Substitutions in a nanobody designed against PqqD

The starting design was a 113-residue nanobody directed at coenzyme PQQ synthesis protein D (PqqD) from Intrasporangiaceae. All structures and binding changes described here were predicted by computation, not observed.

Target sequence: MTVYRIPKGVAFVVPDGEPDPPGVVFLMHVPDGLPQVLQNSAAWIWLSAVEGEPDVADAVAHLVGRAKHEVAADVEVFLADLVGRGLLEEEPSVP

Starting nanobody, numbered sequentially along the chain: QVQLQESGGGLVQPGGSLRLSCAASGTVKLRFSNGWYRQAPGKERELVASINIIAKTKYAESVEGRFTISRDNVKNTLYLQMNSLKPEDTAMYYCRDRRTGSWGQGTQVTVSS

Structure prediction before any mutation:
Amino acid sequence: MTVYRIPKGVAFVVPDGEPDPPGVVFLMHVPDGLPQVLQNSAAWIWLSAVEGEPDVADAVAHLVGRAKHEVAADVEVFLADLVGRGLLEEEPSVP
Amino acid sequence: QVQLQESGGGLVQPGGSLRLSCAASGTVKLRFSNGWYRQAPGKERELVASINIIAKTKYAESVEGRFTISRDNVKNTLYLQMNSLKPEDTAMYYCRDRRTGSWGQGTQVTVSS
């Protein structure tokens, strides 16, 4: 099980007026990075990961109203993309 | 300066209901990871209910099926609906925002005949 966290130097903002859960998150490498926007399932993937969900794909599947197997591959690819872009950081889970 | 303020506590008979509210200031936003905790005299503060940034809820076993956590991010307010109250639910109830580490001052709930 992979545990994620917000990397040092990454800030996030959820705009005012967003629903619960939010459908938009802005991310940025502080202090000099430009804001990057994640929307809909992309936002939910990142948010579930930084919340420490033990199974991000399952959490996202519930939010989009689909079975886990329908979304898991896309979620895993996007999580890897977020890590590669420095917007998410992996760490081993602690038993 | 208090950024979280609980209300709605009081004295209620067993089997009764109460609804707690926690109002947050504009610098604390109740749309991230939020929770209700309680502390009875001589006991450690314990988590009662939580709601995370994706609106997923969790409850202590002792309150599941009786209590419901919710929030209204427009009003910036966290709620705890407490039904079928028991004397064991008597405690000071606290609101928390995990992102900022903020706590409210607490509201007393007393369940007694």
């Amino acid at each position: 099980m992979t545990v994620y966290r917000i990397p040092k130097g990454v800030a996030f903002v959820v705009p005012d007026g967003e629903p619960d859960p939010p459908g938009v998150v802005f991310l940025m490498h502080v202090p000099d990075g430009l804001p990057q926007v994640l929307q809909n399932s992309a936002a939910w993937i990142w948010l579930s990961a930084v919340e420490g969900e033990p199974d991000v794909a399952d959490a996202v599947a519930h939010l989009v109203g689909r079975a886990k197997h329908e979304v898991a591959a896309d979620v895993e690819v996007f999580l890897a993309d977020l890590v590669g872009r420095g917007l998410l950081e992996e760490e081993p889970s602690v038993p | 300066q208090v950024q979280l303020q609980e209300s709605g506590g009081g004295l209620v008979q067993p089997g009764g209901s109460l609804r707690l509210s926690c109002a947050a200031s504009g610098t604390v936003k109740l749309r991230f990871s939020n929770g209700w905790y309680r502390q009875a005299p001589g006991k450690e503060r314990e988590l009662v209910a939580s709601i995370n940034i994706i609106a997923k809820t969790k409850y202590a076993e002792s309150v599941e099926g009786r209590f419901t956590i919710s929030r209204d991010n427009v009003k910036n307010t966290l709620y705890l609906q407490m039904n079928s109250l028991k004397p064991e639910d008597t405690a000071m109830y606290y609101c928390r925002d995990r992102r900022t580490g903020s706590w409210g001052q607490g509201t007393q709930v007393t369940v007694s005949s």

In CDR1, F32 lay against target F12 and V14, while R31 touched target V14 and hydrogen-bonded to the P15 backbone. In CDR2, I53 and I54 covered a largely helical surface around target L47, A55 rested on target D20 and P21, and N52 and K56 made polar contacts with target E53. Framework residues R71 and N73 held an acidic target loop at D20 and E18.

1. Judged against the starting design, F32M conferred diminished predicted binding. Methionine still reached target F12 but not V14, suggesting that a broad ring spans this hydrophobic pair better. Binder R98 gained a salt bridge to target E51, while binder N73 lost its hydrogen bond.

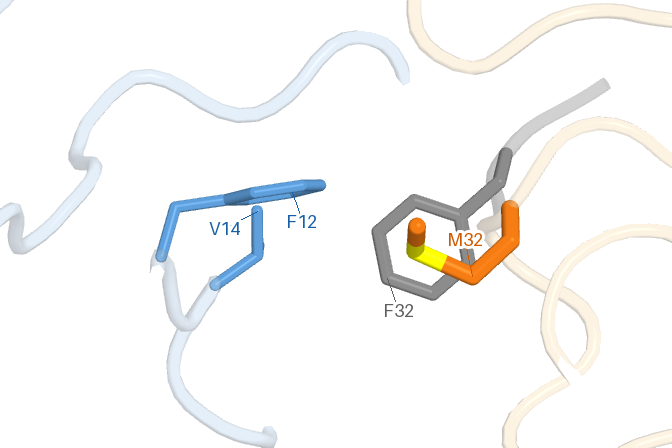
F32M, with the old side chain in gray, the new one in orange and target F12 and V14 in blue. Throughout, dashed lines are the polar contacts of just the one model drawn; a bond that most other predictions lack is treated as absent in the text.

2. The I53L/A55Q variant, set against the current lead (still the starting design), was a far weaker predicted binder. I53 had contacted target F12, L47 and E51, and A55 target D20 and P21. The variant could not be placed reliably, and neither substitution could be singled out.

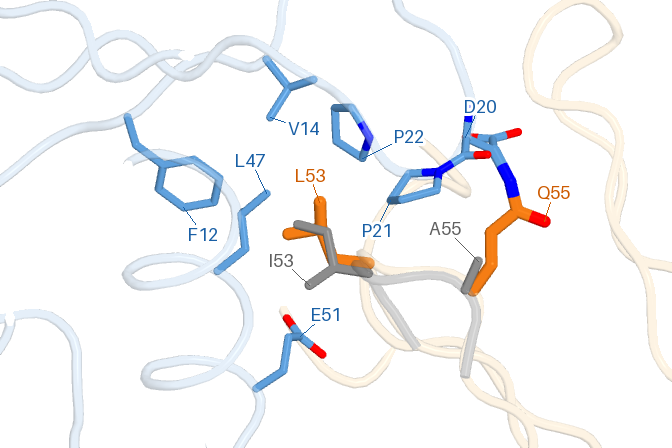
I53L and A55Q near target F12, D20, P21, L47 and E51.

3. Predicted binding after F32I and K56R was worse than that of the current lead. R56 kept the salt bridge to target E53 and also met A59. I32 left target F12 and V14 and only grazed E51, and binder N73 lost its hydrogen bond. Removal of the ring was the likelier cause, though it was not isolated.

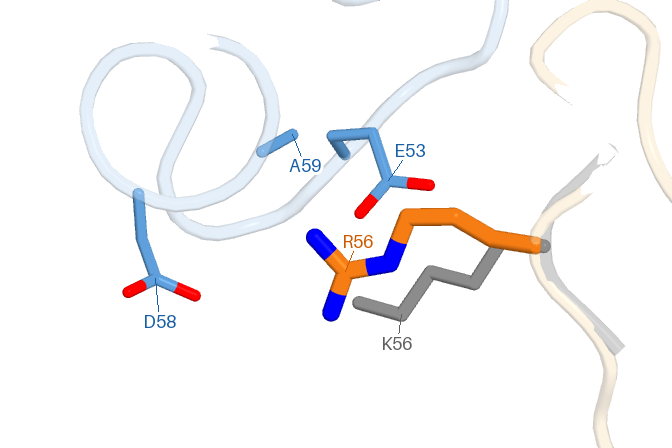
K56R beside target E53, D58 and A59.

4. The K29Y/I53F variant was modelled to engage the target far less strongly than the current lead did. K29, in CDR1, had made no lasting contact, whereas I53 had sat among target F12, L47 and E51. No dependable binding geometry emerged to explain the loss.

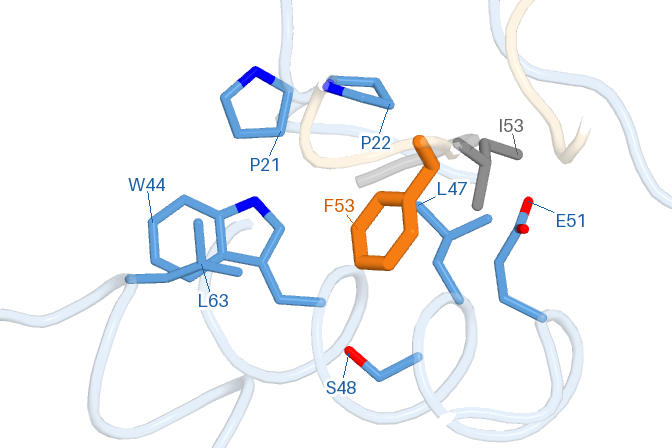
I53F near target W44, L47, S48 and E51.

5. According to the prediction, the V28I/I53M variant bound much like the current lead, and it was not kept. CDR1 position 28 had no persistent target contact in either form. M53 preserved the contacts with target F12, L47 and E51 and added a backbone hydrogen bond to E51, so a flexible hydrophobic chain appeared to be tolerated.

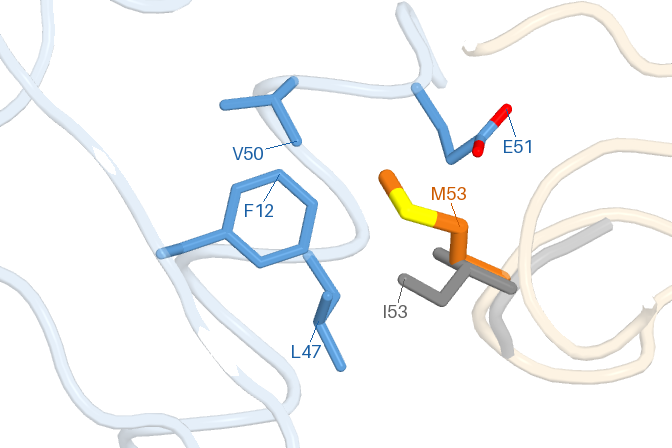
I53M with target F12, L47, V50 and E51.

6. Under I53F and I54Y, predicted affinity hardly moved, and the current lead stayed. The interface rearranged: F53 left target F12 and reached P21, S48 and L63, while Y54 shifted from target L47 and S48 toward P21 and H62. Binder R31 traded target V14 for a salt bridge to D20. These and other gains and losses may have cancelled.

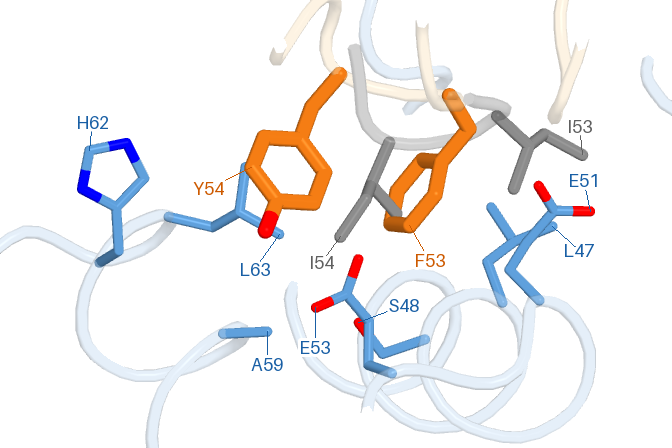
I53F and I54Y with target L47, S48, E51, H62 and L63.

7. Judged against the current lead, R31K with F32L conferred greatly diminished predicted binding. Both original residues had touched target V14, and the variant found no reliable placement. Keeping a positive charge and a hydrophobic side chain at these positions was apparently not enough.

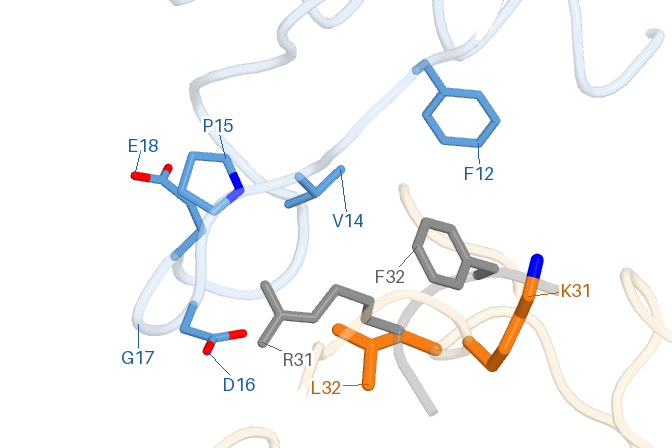
R31K and F32L laid onto the earlier design's pose, near target F12, V14, P15 and E18.

8. The R31Y/K56R variant, set against the current lead, was a weaker predicted binder. Its position on the target was uncertain. Tyrosine lacks the charged group with which arginine can bind an acidic loop, whereas K56R kept a positive charge for target E53, so R31Y was the more plausible cause.

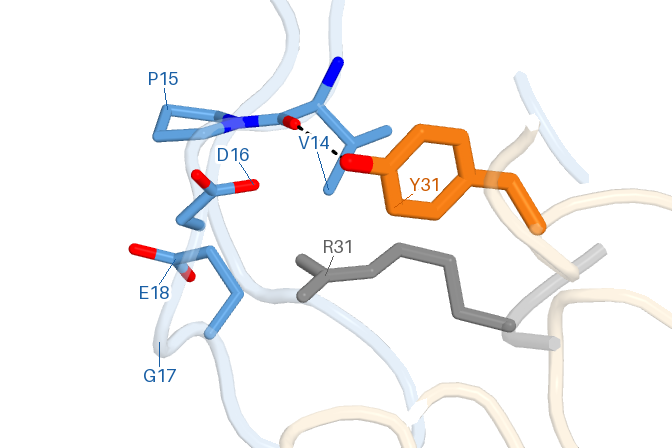
R31Y beside the target loop from V14 to E18.

9. Predicted binding after S33N and I54L was better than that of the current lead, and both were carried forward. In CDR1, S33 had only brushed target E51, but the longer asparagine hydrogen-bonded to it. L54 kept target L47, S48 and L63, while its contact with target E53 was lost, as was the hydrogen bond from binder N52. Either substitution could have supplied the gain.

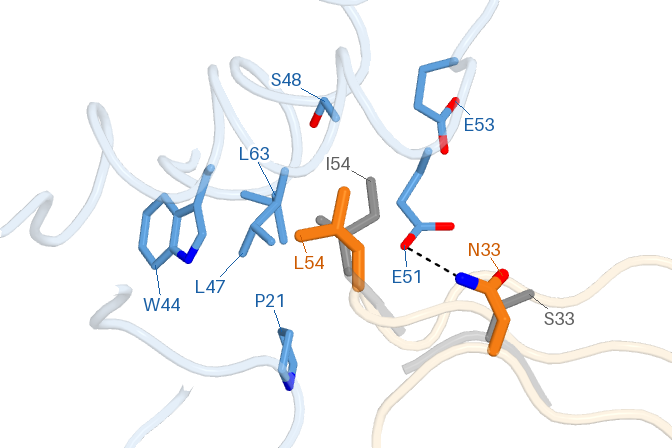
I54L and S33N with target L47, S48, E51, E53 and L63.

10. The R31N variant was modelled to engage the target far less strongly than the current lead did. In that lead, R31 lay along target V14 and E18 and hydrogen-bonded to the E18 and P19 backbone. The variant had no trustworthy placement, and the short, neutral asparagine probably could not reproduce this grip.

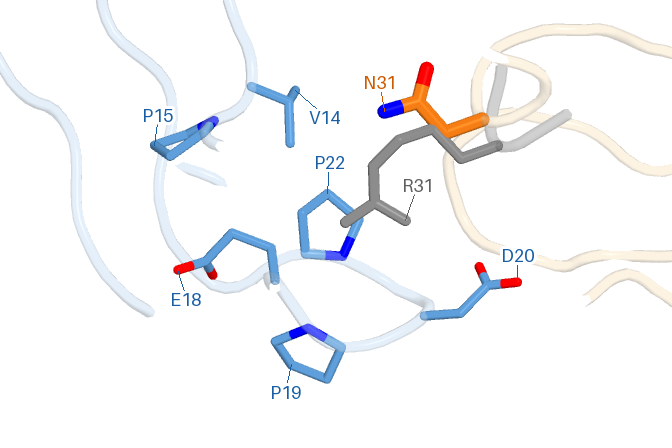
R31N near target V14, E18, P19 and D20.

11. According to the prediction, the F32Y variant bound far better than the current lead, which it replaced. Tyrosine retained the ring contacts with target F12 and V14 and added a hydrogen bond to the V14 backbone, while binder A55 gained contact with target P21. The added hydroxyl probably satisfied a backbone group at the edge of the hydrophobic patch.

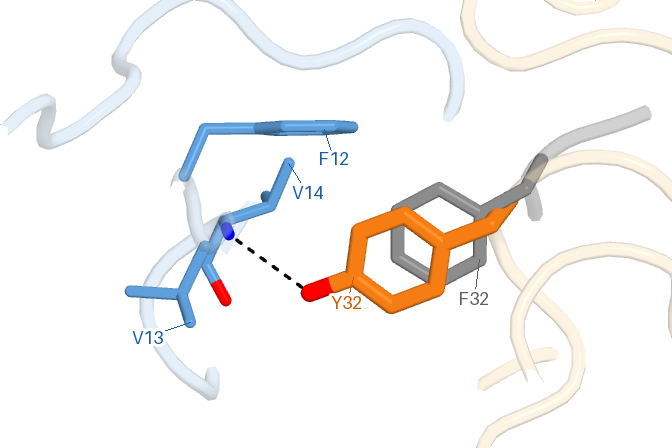
F32Y with target F12, V13 and V14.

12. Under R31L and A55T, predicted affinity moved sharply downward from the current lead, with no well-defined complex. A leucine side chain cannot donate hydrogen bonds to the target E18 and P19 backbone, and branched threonine may have crowded target D20 and P21. The two effects were not separated.

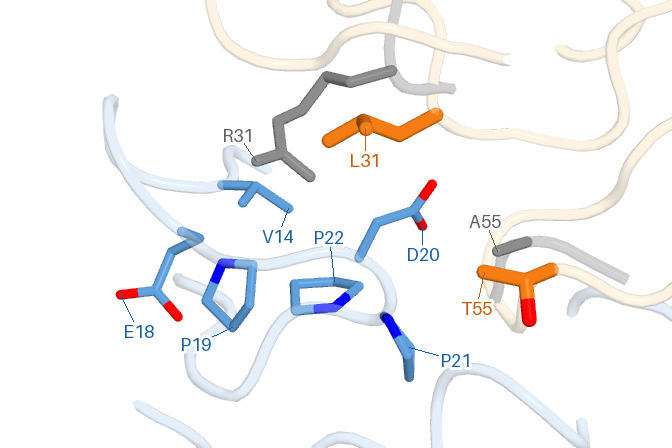
R31L and A55T near target V14, E18, P19, D20 and P21.

13. Judged against the current lead, K29R with I53M conferred improved predicted binding, and both were retained. R29 formed a salt bridge to target D16, where lysine had found no stable partner. M53 kept the same contacts as isoleucine with target F12, L47 and E51, and binder A55 lost target P21. The salt bridge was the visible gain, but its contribution was not isolated.

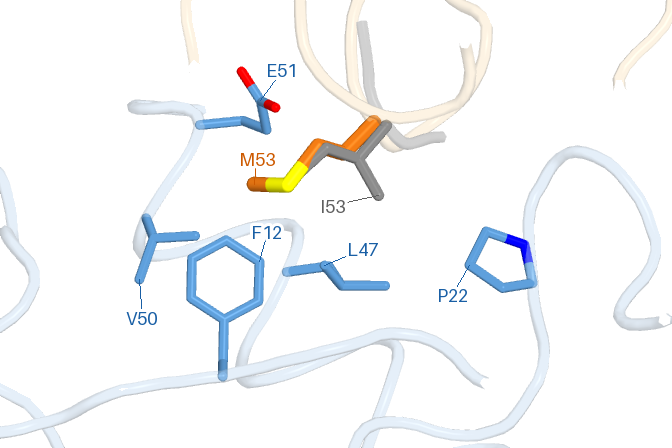
I53M among target F12, P22, L47, V50 and E51.

14. The R29K variant, set against the current lead, was a roughly equivalent predicted binder, and R29 stayed. Losing the salt bridge to target D16 thus cost little. This pointed toward M53 as a source of the preceding gain, although design 5 had shown no benefit from it in a different background.

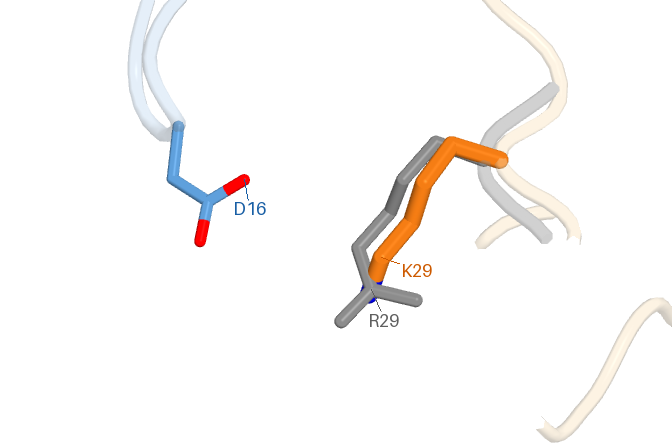
R29K beside target D16.

15. Predicted binding after N52H was worse than that of the current lead. Both side chains touched target E51, and binder L54 gained contact with target P21, so the contacts did not explain the decline.

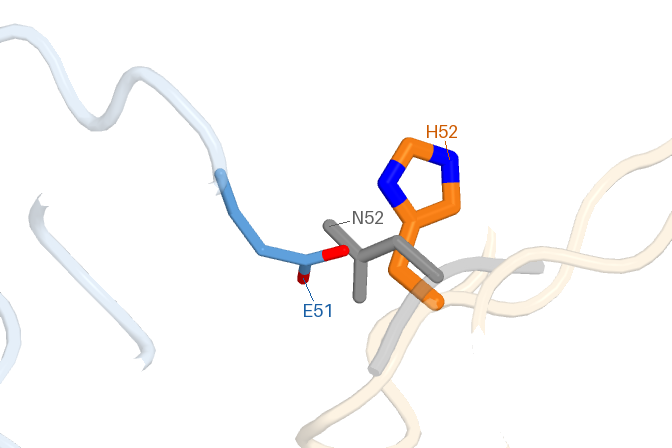
N52H beside target E51.

16. The K56R variant was modelled to engage the target about as strongly as the current lead did, and lysine stayed. Either residue lay against target E53 and formed a salt bridge with it. This supported the inference that the losses in designs 3 and 8 came from F32I and R31Y.

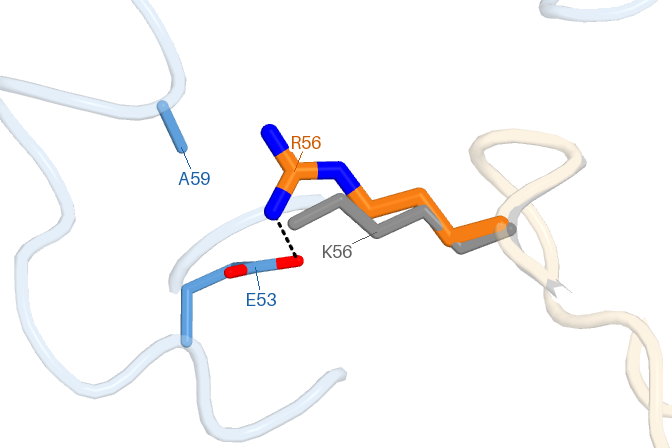
K56R with target E53 and A59.

17. According to the prediction, the R29Q/K56L variant bound far worse than the current lead. Q29 lost the salt bridge to target D16, and L56 kept only a marginal contact with target E53. Since the D16 bridge had seemed dispensable, the loss more likely reflected the missing E53 bridge or the reduced positive charge facing an acidic surface.

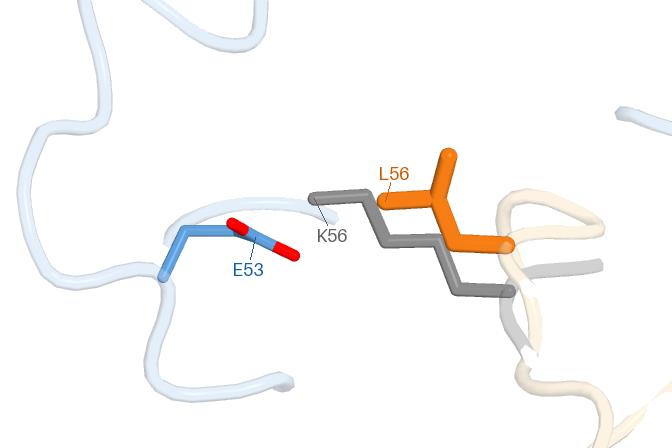
K56L beside target E53.

18. Under L54I, predicted affinity moved downward from the current lead. Isoleucine touched target E53 and L63 as well as L47 and S48, so lost contacts were not the explanation. Leucine's branching may suit this surface better, and the result suggested that I54L had contributed in design 9.

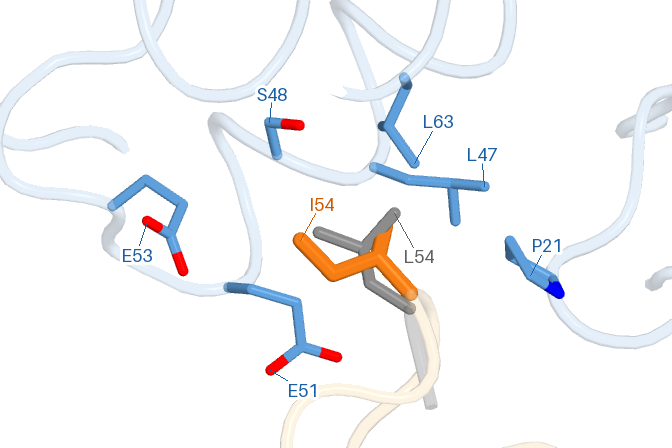
L54I with target L47, S48, E53 and L63.

The best design overall was design 13, which carried K29R, F32Y, S33N, I53M and I54L. It was predicted to bind far better than the starting design, through a confidently modelled interface.

Final sequence: QVQLQESGGGLVQPGGSLRLSCAASGTVRLRYNNGWYRQAPGKERELVASINMLAKTKYAESVEGRFTISRDNVKNTLYLQMNSLKPEDTAMYYCRDRRTGSWGQGTQVTVSS

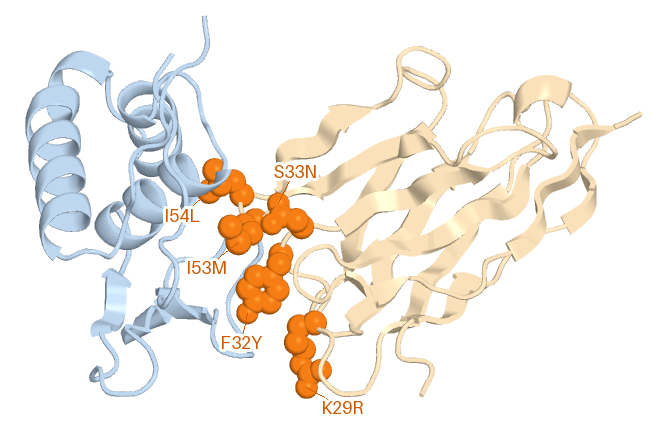
The final complex, with the target in pale blue, the binder in pale orange and side chains that differ from the start as orange spheres.

The predictions favored a hydrophobic center bordered by hydrogen-bond donors and positive charges. In CDR1, this meant arginine at 31 for the backbone of the target's acidic loop, and tyrosine at 32 to cover target F12 and V14 and bond to the backbone there. Asparagine at 33 reached target E51, though it was never tested alone, and position 29 accepted lysine or arginine. In CDR2, the preferred combination was methionine at 53 and leucine at 54 over target L47, asparagine rather than histidine at 52, and either lysine or arginine at 56 opposite target E53.

The predictions disfavored every design that replaced binder R31 or removed the aromatic ring at 32, as well as the one that neutralized 29 and 56 together. Larger residues at binder position 55 also fared poorly, though they were tested only alongside other substitutions.